# Shaping a minibinder for a head-tail connector protein

How can a small protein hold on to a surface that mixes exposed backbone, greasy side chains and acidic groups? Backbone needs hydrogen-bond partners, nonpolar groups need a close fit, and charges must be paired or left in water. This is the problem posed by a site on a head-tail connector protein from the Brucella/Ochrobactrum group, whose sequence here may cover only one domain.

Target: MLAPVRLSISAIMPVTLADAKAHVGAVGFTDDDPQLEGFIKAAVGSLERTLTTALVDQSWRQDLGCWSTITILRPGPVIDVSSVKYVDESGEVRTLPASSYGLFADVSGYYLQIFNRDLPRLADRPDAISVIYSCGFDADTFPPELKTAILLHVGLLFSFRGDPQVPRIEDNSAYQALIWPYRKPKV

Starting binder, 65 residues: DETIRLDDPFVVEIHRDGRVPIRFRDGDSEHPLTFRYDGPPTPAQVRAAIRHARRAYRRRQRAAQ

Predicted structure:
Amino acid sequence: MLAPVRLSISAIMPVTLADAKAHVGAVGFTDDDPQLEGFIKAAVGSLERTLTTALVDQSWRQDLGCWSTITILRPGPVIDVSSVKYVDESGEVRTLPASSYGLFADVSGYYLQIFNRDLPRLADRPDAISVIYSCGFDADTFPPELKTAILLHVGLLFSFRGDPQVPRIEDNSAYQALIWPYRKPKV
Amino acid sequence: DETIRLDDPFVVEIHRDGRVPIRFRDGDSEHPLTFRYDGPPTPAQVRAAIRHARRAYRRRQRAAQ
Repeated sequence: MLAPVRLSISAIMPVTLADAKAHVGAVGFTDDDPQLEGFIKAAVGSLERTLTTALVDQSWRQDLGCWSTITILRPGPVIDVSSVKYVDESGEVRTLPASSYGLFADVSGYYLQIFNRDLPRLADRPDAISVIYSCGFDADTFPPELKTAILLHVGLLFSFRGDPQVPRIEDNSAYQALIWPYRKPKV
Repeated sequence: DETIRLDDPFVVEIHRDGRVPIRFRDGDSEHPLTFRYDGPPTPAQVRAAIRHARRAYRRRQRAAQ
């Protein structure tokens, strides 16, 4: 099973430019707006990697070399499976009917289940099957703790802009405390 | 087990074992999404599952246009 690949990510962030400007004390100034937007993206991307979680609406592809009844989809939360495509024995790209599979969510995460027992034969390649799915937090219920953590990181980046030695947000105890409940438990 | 029809196009089933399968139509396609909980789902859990399904439905509607 190949590593999943991000296909796209929304430009709409869980914190606004106005929130970032209020946090760093730049309200009423626009000179730093492009840099602050960049810091928001960097802080969100860093947090997504730390939590292995899609905080922003985004699309991904999971490639497979053979049929599996269960395929774990990451990062979560997974909103929807857009398509399951495959390359048949003749090299033709086909689309598996949506009635042949379903998206499931349980305590362990999100997975695709294929219901069909008589699946087509595949081309012999590690990417013979492509699962396209969307993921991201619901903006309406985005956790305030994670917004605060993102703003804390933006503030750090802003304070050290132009400094070659930027402290690591991972070493900030307030940041760690804010994100701790959202870390995935080890099994 | 109990089947509840809330809004077209959704059909929601609530199972005592904790499953909440939600089916919705997008044209000729049916898209099952199932949530699994420990024990009978609470009303809040069912509402959250339906909210998730509405997000999925809206994304498919946008992609179709």

All structures and effects below are computed, and none has been confirmed by experiment.

At the start, binder residues 32 to 36 form a strand that pairs with the target's backbone at L103 and A105. A binder helix brings H52, R55, A56, R59 and R60 to the region around target I79, D57 and D80. Each design makes one swap in the current lead, the best binder so far, and is compared with it.

## Design 1

Q: What happens with R to L at position 55, on the binder's helix?

A: Predicted binding is weaker. R55 forms a salt bridge with target D57, hydrogen-bonds to the backbone of G136 and F137, and rests against I79 and D138. A leucine side chain can make none of those polar links and has a shorter reach. The variant cannot be placed reliably, so its contacts are unknown, and the starting binder remains the lead.

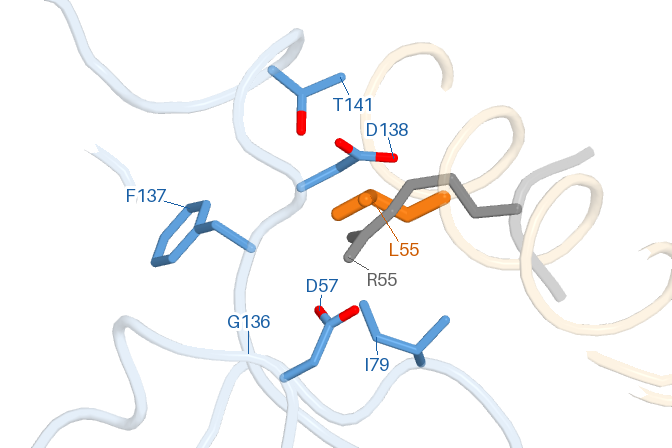
R to L at position 55, with the old side chain gray, the new one orange, and target residues including D57, I79 and D138 blue. These views use one predicted model apiece and draw its polar contacts as dashes; the text follows the consensus of the predictions, so the two can differ.

## Design 2

Q: How does R to Y at position 60, further along the helix, fare?

A: It comes out behind in the prediction and is dropped. R60 lies against target D80 and pairs with its negative charge. Tyrosine is neutral, so losing the salt bridge is a plausible cause, although the variant has no dependable pose to confirm it.

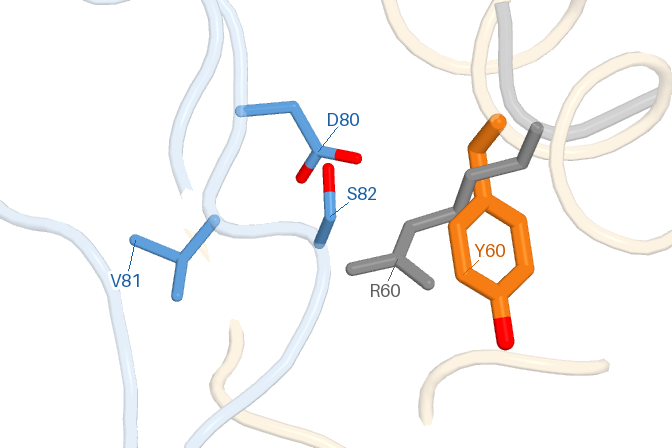
R to Y at position 60, laid onto the earlier design's pose beside target D80, V81 and S82.

## Design 3

Q: What does P to L at position 32, in the binder's strand, do?

A: It is predicted to boost binding greatly and becomes the current lead. Proline touches target G102 and F115, whereas leucine touches F104 and F115, and both keep the backbone bond to L103. Leucine probably fits the aromatic rings better, and it also suits a strand better than proline does. The gain comes even though binder R36 loses its hydrogen bond to target Y111.

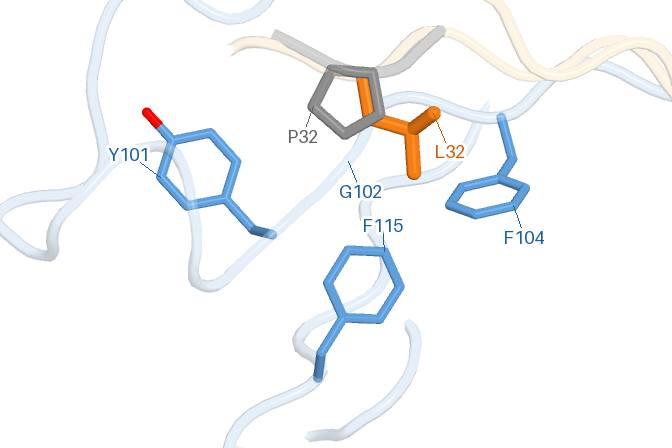
P to L at position 32, with target Y101, G102, F104 and F115.

## Design 4

Q: What about R to W at position 55?

A: Predicted binding is about the same, so R55 stays. Tryptophan gives up the salt bridge and hydrogen bonds but lies against target I79, G136, F137 and D138. Meanwhile, binder R58 gains a salt bridge to target D138, and binder R59 gains contact with target D57 and a hydrogen bond to target S59. A broad ring and help from neighbors may make up for the lost bonds in a way that the smaller leucine apparently cannot.

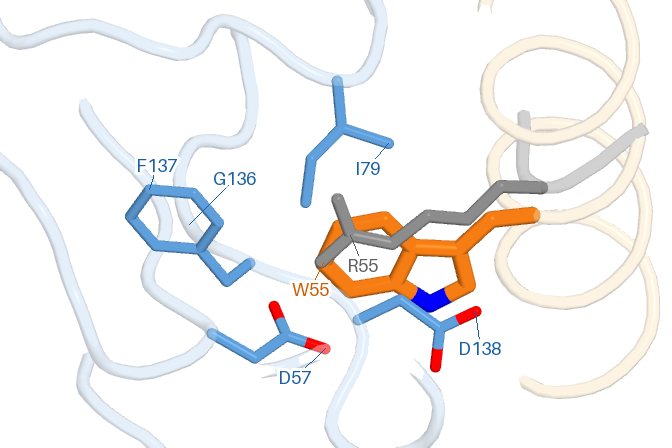
R to W at position 55, with target D57, I79, G136, F137 and D138.

## Design 5

Q: How does the strand respond to L to R at position 33?

A: The predicted effect is strongly negative, and leucine is kept. Binder L33 makes a nonpolar contact with target L103. Arginine brings a long, charged side chain to that greasy spot, which may be hard to accommodate. No trustworthy bound structure emerges.

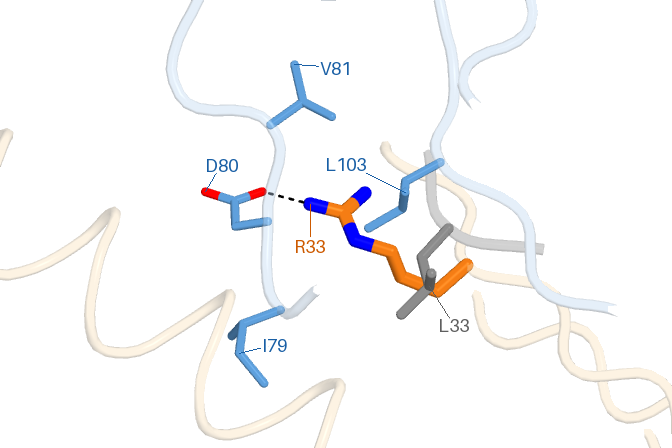
L to R at position 33, with target I79, D80, V81 and L103.

## Design 6

Q: What follows from T to F at position 34, in the middle of the paired strand?

A: The design comes out level in the prediction, leaving the lead unchanged. Both residues bond through their backbone to target L103 and A105, and both touch F104. The side chain does not supply those bonds, and the added ring finds no new partner.

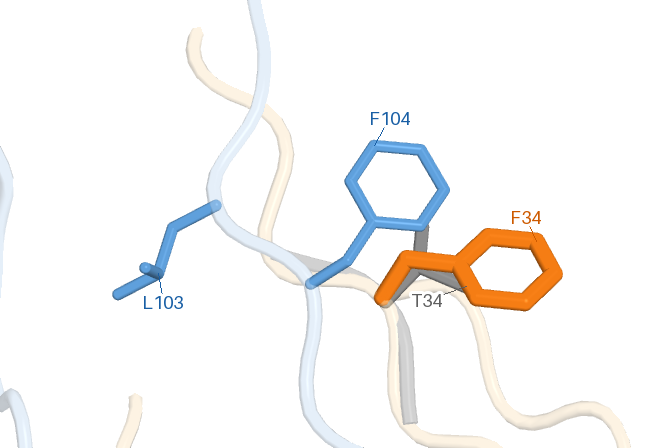
T to F at position 34, with target L103 and F104.

## Design 7

Q: What is the effect of L to A at position 33?

A: Predicted binding is much weaker, and the swap is discarded. Alanine hardly reaches target L103, and binder L32 loses its backbone bond to that residue. Taken with the arginine result, this suggests that position 33 needs nonpolar bulk, which may also steady the strand pairing next to it.

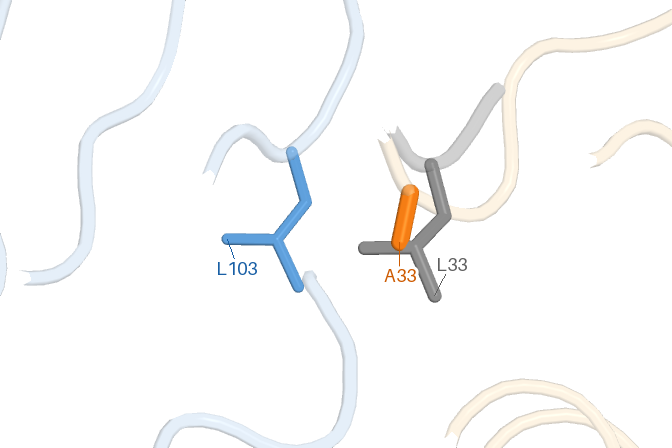
L to A at position 33, with target L103.

## Design 8

Q: How does H to R at position 31, on the same strand, turn out?

A: It comes out ahead in the prediction and joins L32 in the current lead. Histidine only grazes target A98. Arginine sits against A98 and hydrogen-bonds to Y101 and to the backbone of V81 and S82. Its length and its many donor groups probably let it reach acceptors that histidine misses.

The helix adjusts too. Binder R60 trades a bond to the target's V81 backbone for contact and a hydrogen bond with S82, and A56 loses touch with D80. On the strand, R36 gains contact with target D106.

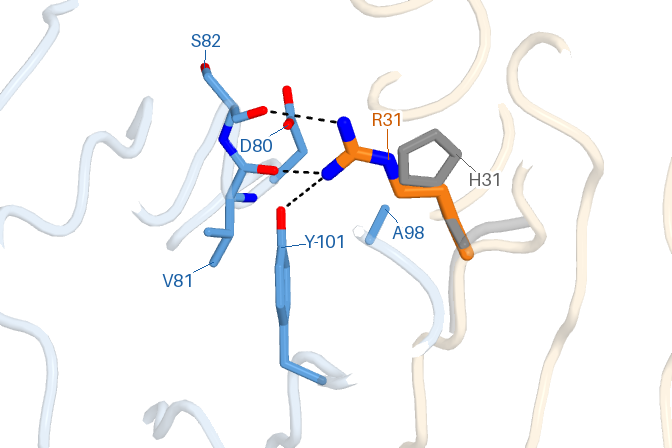
H to R at position 31, with target D80, V81, S82, A98 and Y101.

## Design 9

Q: What comes of F to E at position 35 in the strand?

A: This swap is predicted to diminish binding and is not kept. F35 covers target A105, while glutamate scarcely meets it, and a small nonpolar surface offers a charge no partner. Binder H52 also loses target Y110, and R60 lets go of S82 as it and A56 settle against D80. The ring may therefore help position the helix as well.

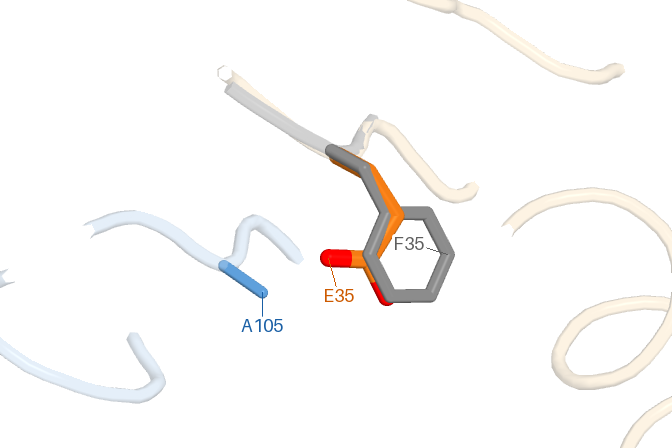
F to E at position 35, with target A105.

## Design 10

Q: What happens with H to F at position 52 on the helix?

A: The design falls far behind in the prediction, so H52 stays. Histidine hydrogen-bonds to the backbone of target V78 and I79 while nestling against I79 and Y110. Phenylalanine offers a ring without the bonding nitrogens, which could leave that backbone unsatisfied. Its bound position is too uncertain to interpret.

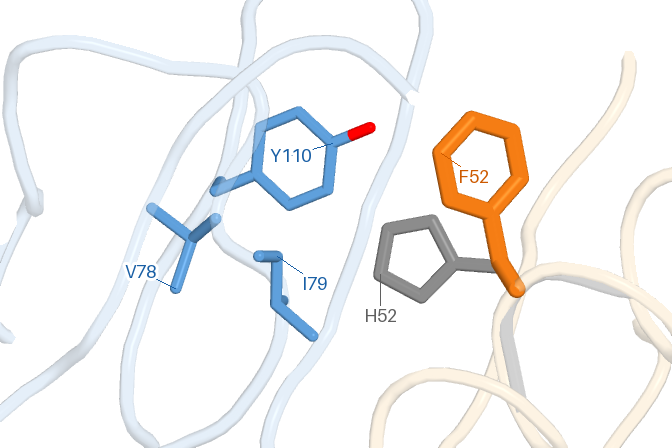
H to F at position 52, laid onto the earlier design's pose beside target V78, I79 and Y110.

## Design 11

Q: How does R to W at position 36, at the end of the paired stretch, compare?

A: The predicted effect is neutral, and the lead keeps arginine. Tryptophan preserves the backbone bond to target A105 but loses the contact with D106. Here the backbone seems to matter more than the side chain.

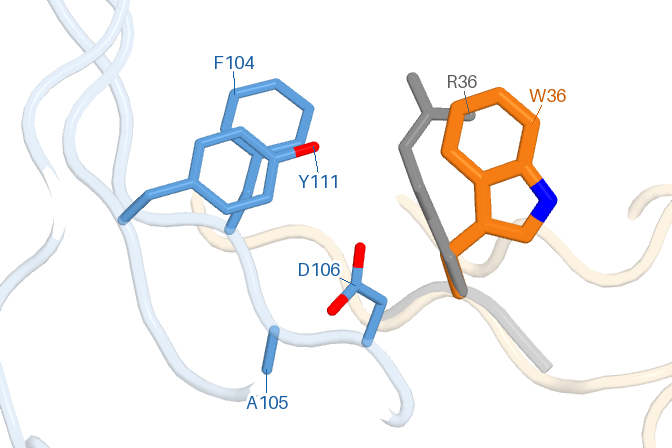
R to W at position 36, with target F104, A105, D106 and Y111.

## Design 12

Q: What does R to W at position 59 on the helix do?

A: Predicted binding is weaker, so the swap is set aside. Both side chains touch target I79 and S134, but tryptophan merely leans on D57 where arginine forms a salt bridge. Binder R60 also shifts, touching target D80 and bonding to the backbone of S82 in place of its earlier bond to that residue. The missing charge pair is the likeliest cost.

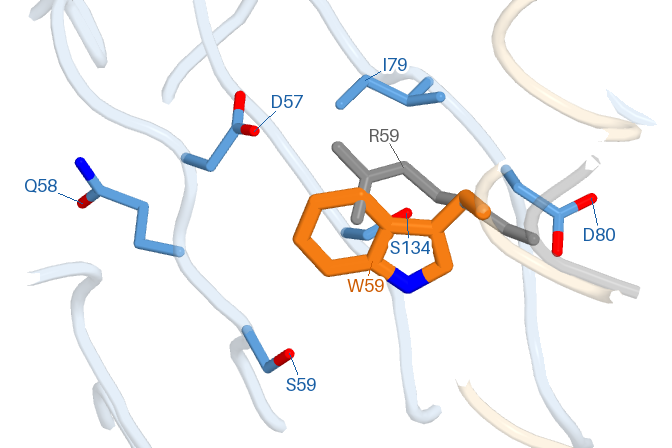
R to W at position 59, with target residues including D57, I79 and S134.

## Design 13

Q: What about H to R at position 52?

A: The predicted effect is large and negative, and the lead is unchanged. Arginine can donate hydrogen bonds, yet the variant finds no convincing placement at target V78, I79 and Y110. Since phenylalanine also fares badly, this spot appears to need histidine's combination of a compact ring and polar atoms.

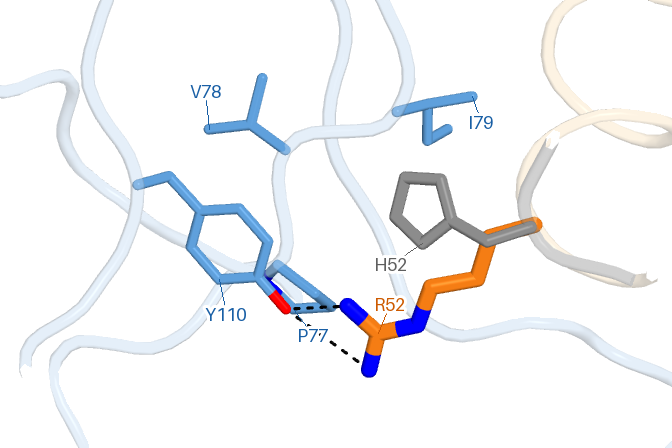
H to R at position 52, with target P77, V78, I79 and Y110.

## Design 14

Q: What is the result of S to D at position 29, earlier in the strand?

A: Predicted binding is essentially unchanged, and serine stays. It skims target A98 and S99, while aspartate makes fuller contact with A98. The new charge forms no salt bridge, which may explain why the contact adds little.

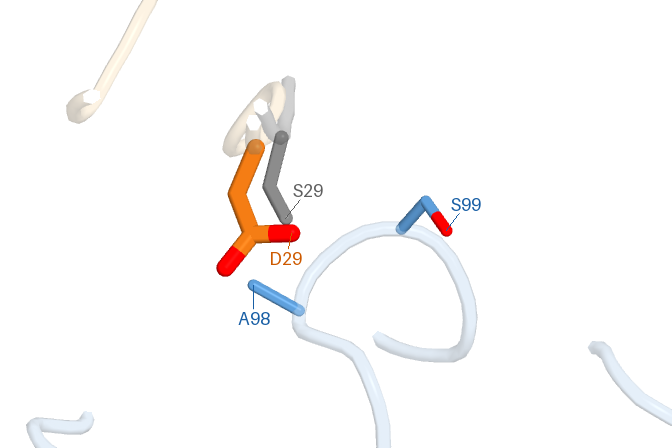
S to D at position 29, with target A98 and S99.

## Design 15

Q: How does T to W at position 34 fare?

A: It comes out behind in the prediction and is not adopted. The backbone bonds to target L103 and A105 persist, as does the contact with F104, so the contacts do not explain the drop. Since phenylalanine is tolerated, tryptophan may simply be too bulky.

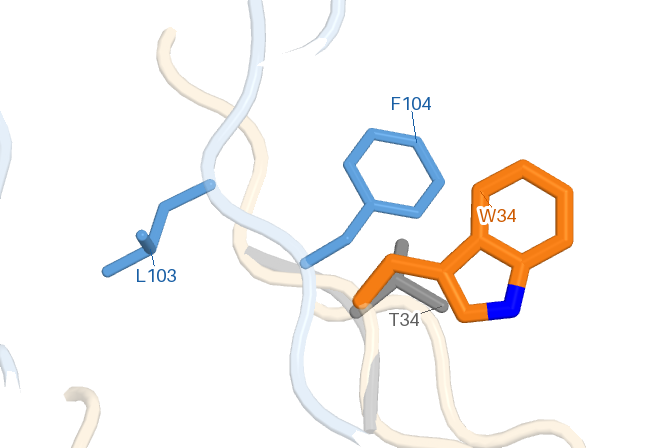
T to W at position 34, with target L103 and F104.

## Design 16

Q: What follows from R to L at position 31?

A: The swap is predicted to diminish binding sharply, so R31 remains. Leucine only brushes target A98 and loses the hydrogen bonds to V81, S82 and Y101. Binder L32 parts from target F104, and R60 leaves S82 for the V81 backbone as it and A56 close on D80. Like the histidine comparison, this points to a need for both reach and hydrogen-bond donors.

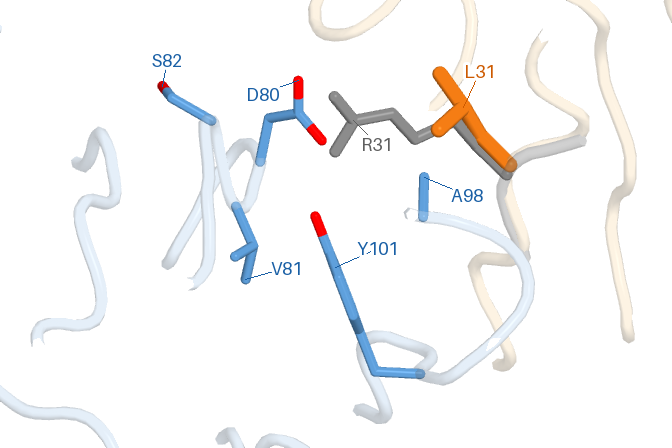
R to L at position 31, with target D80, V81, S82, A98 and Y101.

## Design 17

Q: What does E to S at position 30 in the strand do?

A: The prediction shows no real change, and the lead stands. Both side chains have only glancing contact with target A98 and S99, so this position probably contributes little.

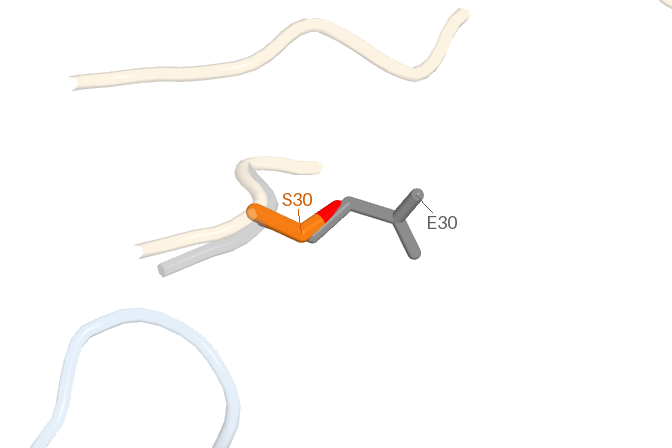
E to S at position 30, with no target residue close enough to be drawn.

## What this target wants from a binder

The best design carries two swaps, P to L at position 32 and H to R at position 31. Its predicted binding is much stronger than the starting binder's, and its interface is modelled with confidence.

Final binder: DETIRLDDPFVVEIHRDGRVPIRFRDGDSERLLTFRYDGPPTPAQVRAAIRHARRAYRRRQRAAQ

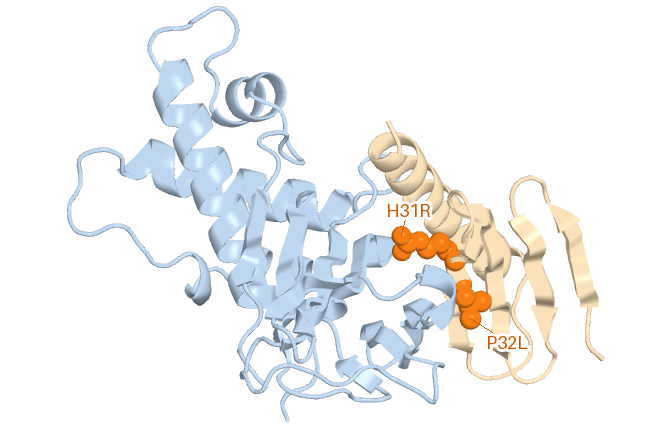
The final complex, with the target pale blue, the binder pale orange and the changed side chains at positions 31 and 32 as orange spheres.

The predictions favor a binder strand that pairs with target L103 and A105 and carries nonpolar side chains: L32 against F104 and F115, L33 against L103, and F35 over A105. Just before them, they favor a long hydrogen-bond donor, R31, reaching target V81, S82 and Y101.

On the helix, they favor histidine at position 52 for the target's V78 and I79 backbone, and arginines at 59 and 60 for target D57 and D80. Position 55 does about equally well with arginine or tryptophan. Binder positions 29, 30 and 36 tolerate the swaps tried, and position 34 accepts threonine or phenylalanine.

The predictions argue against proline at binder position 32, arginine or alanine at 33, tryptophan at 34, glutamate at 35, and leucine at 31 or 55. They also disfavor replacing H52 with phenylalanine or arginine, or trading the charges at 59 and 60 for aromatic rings.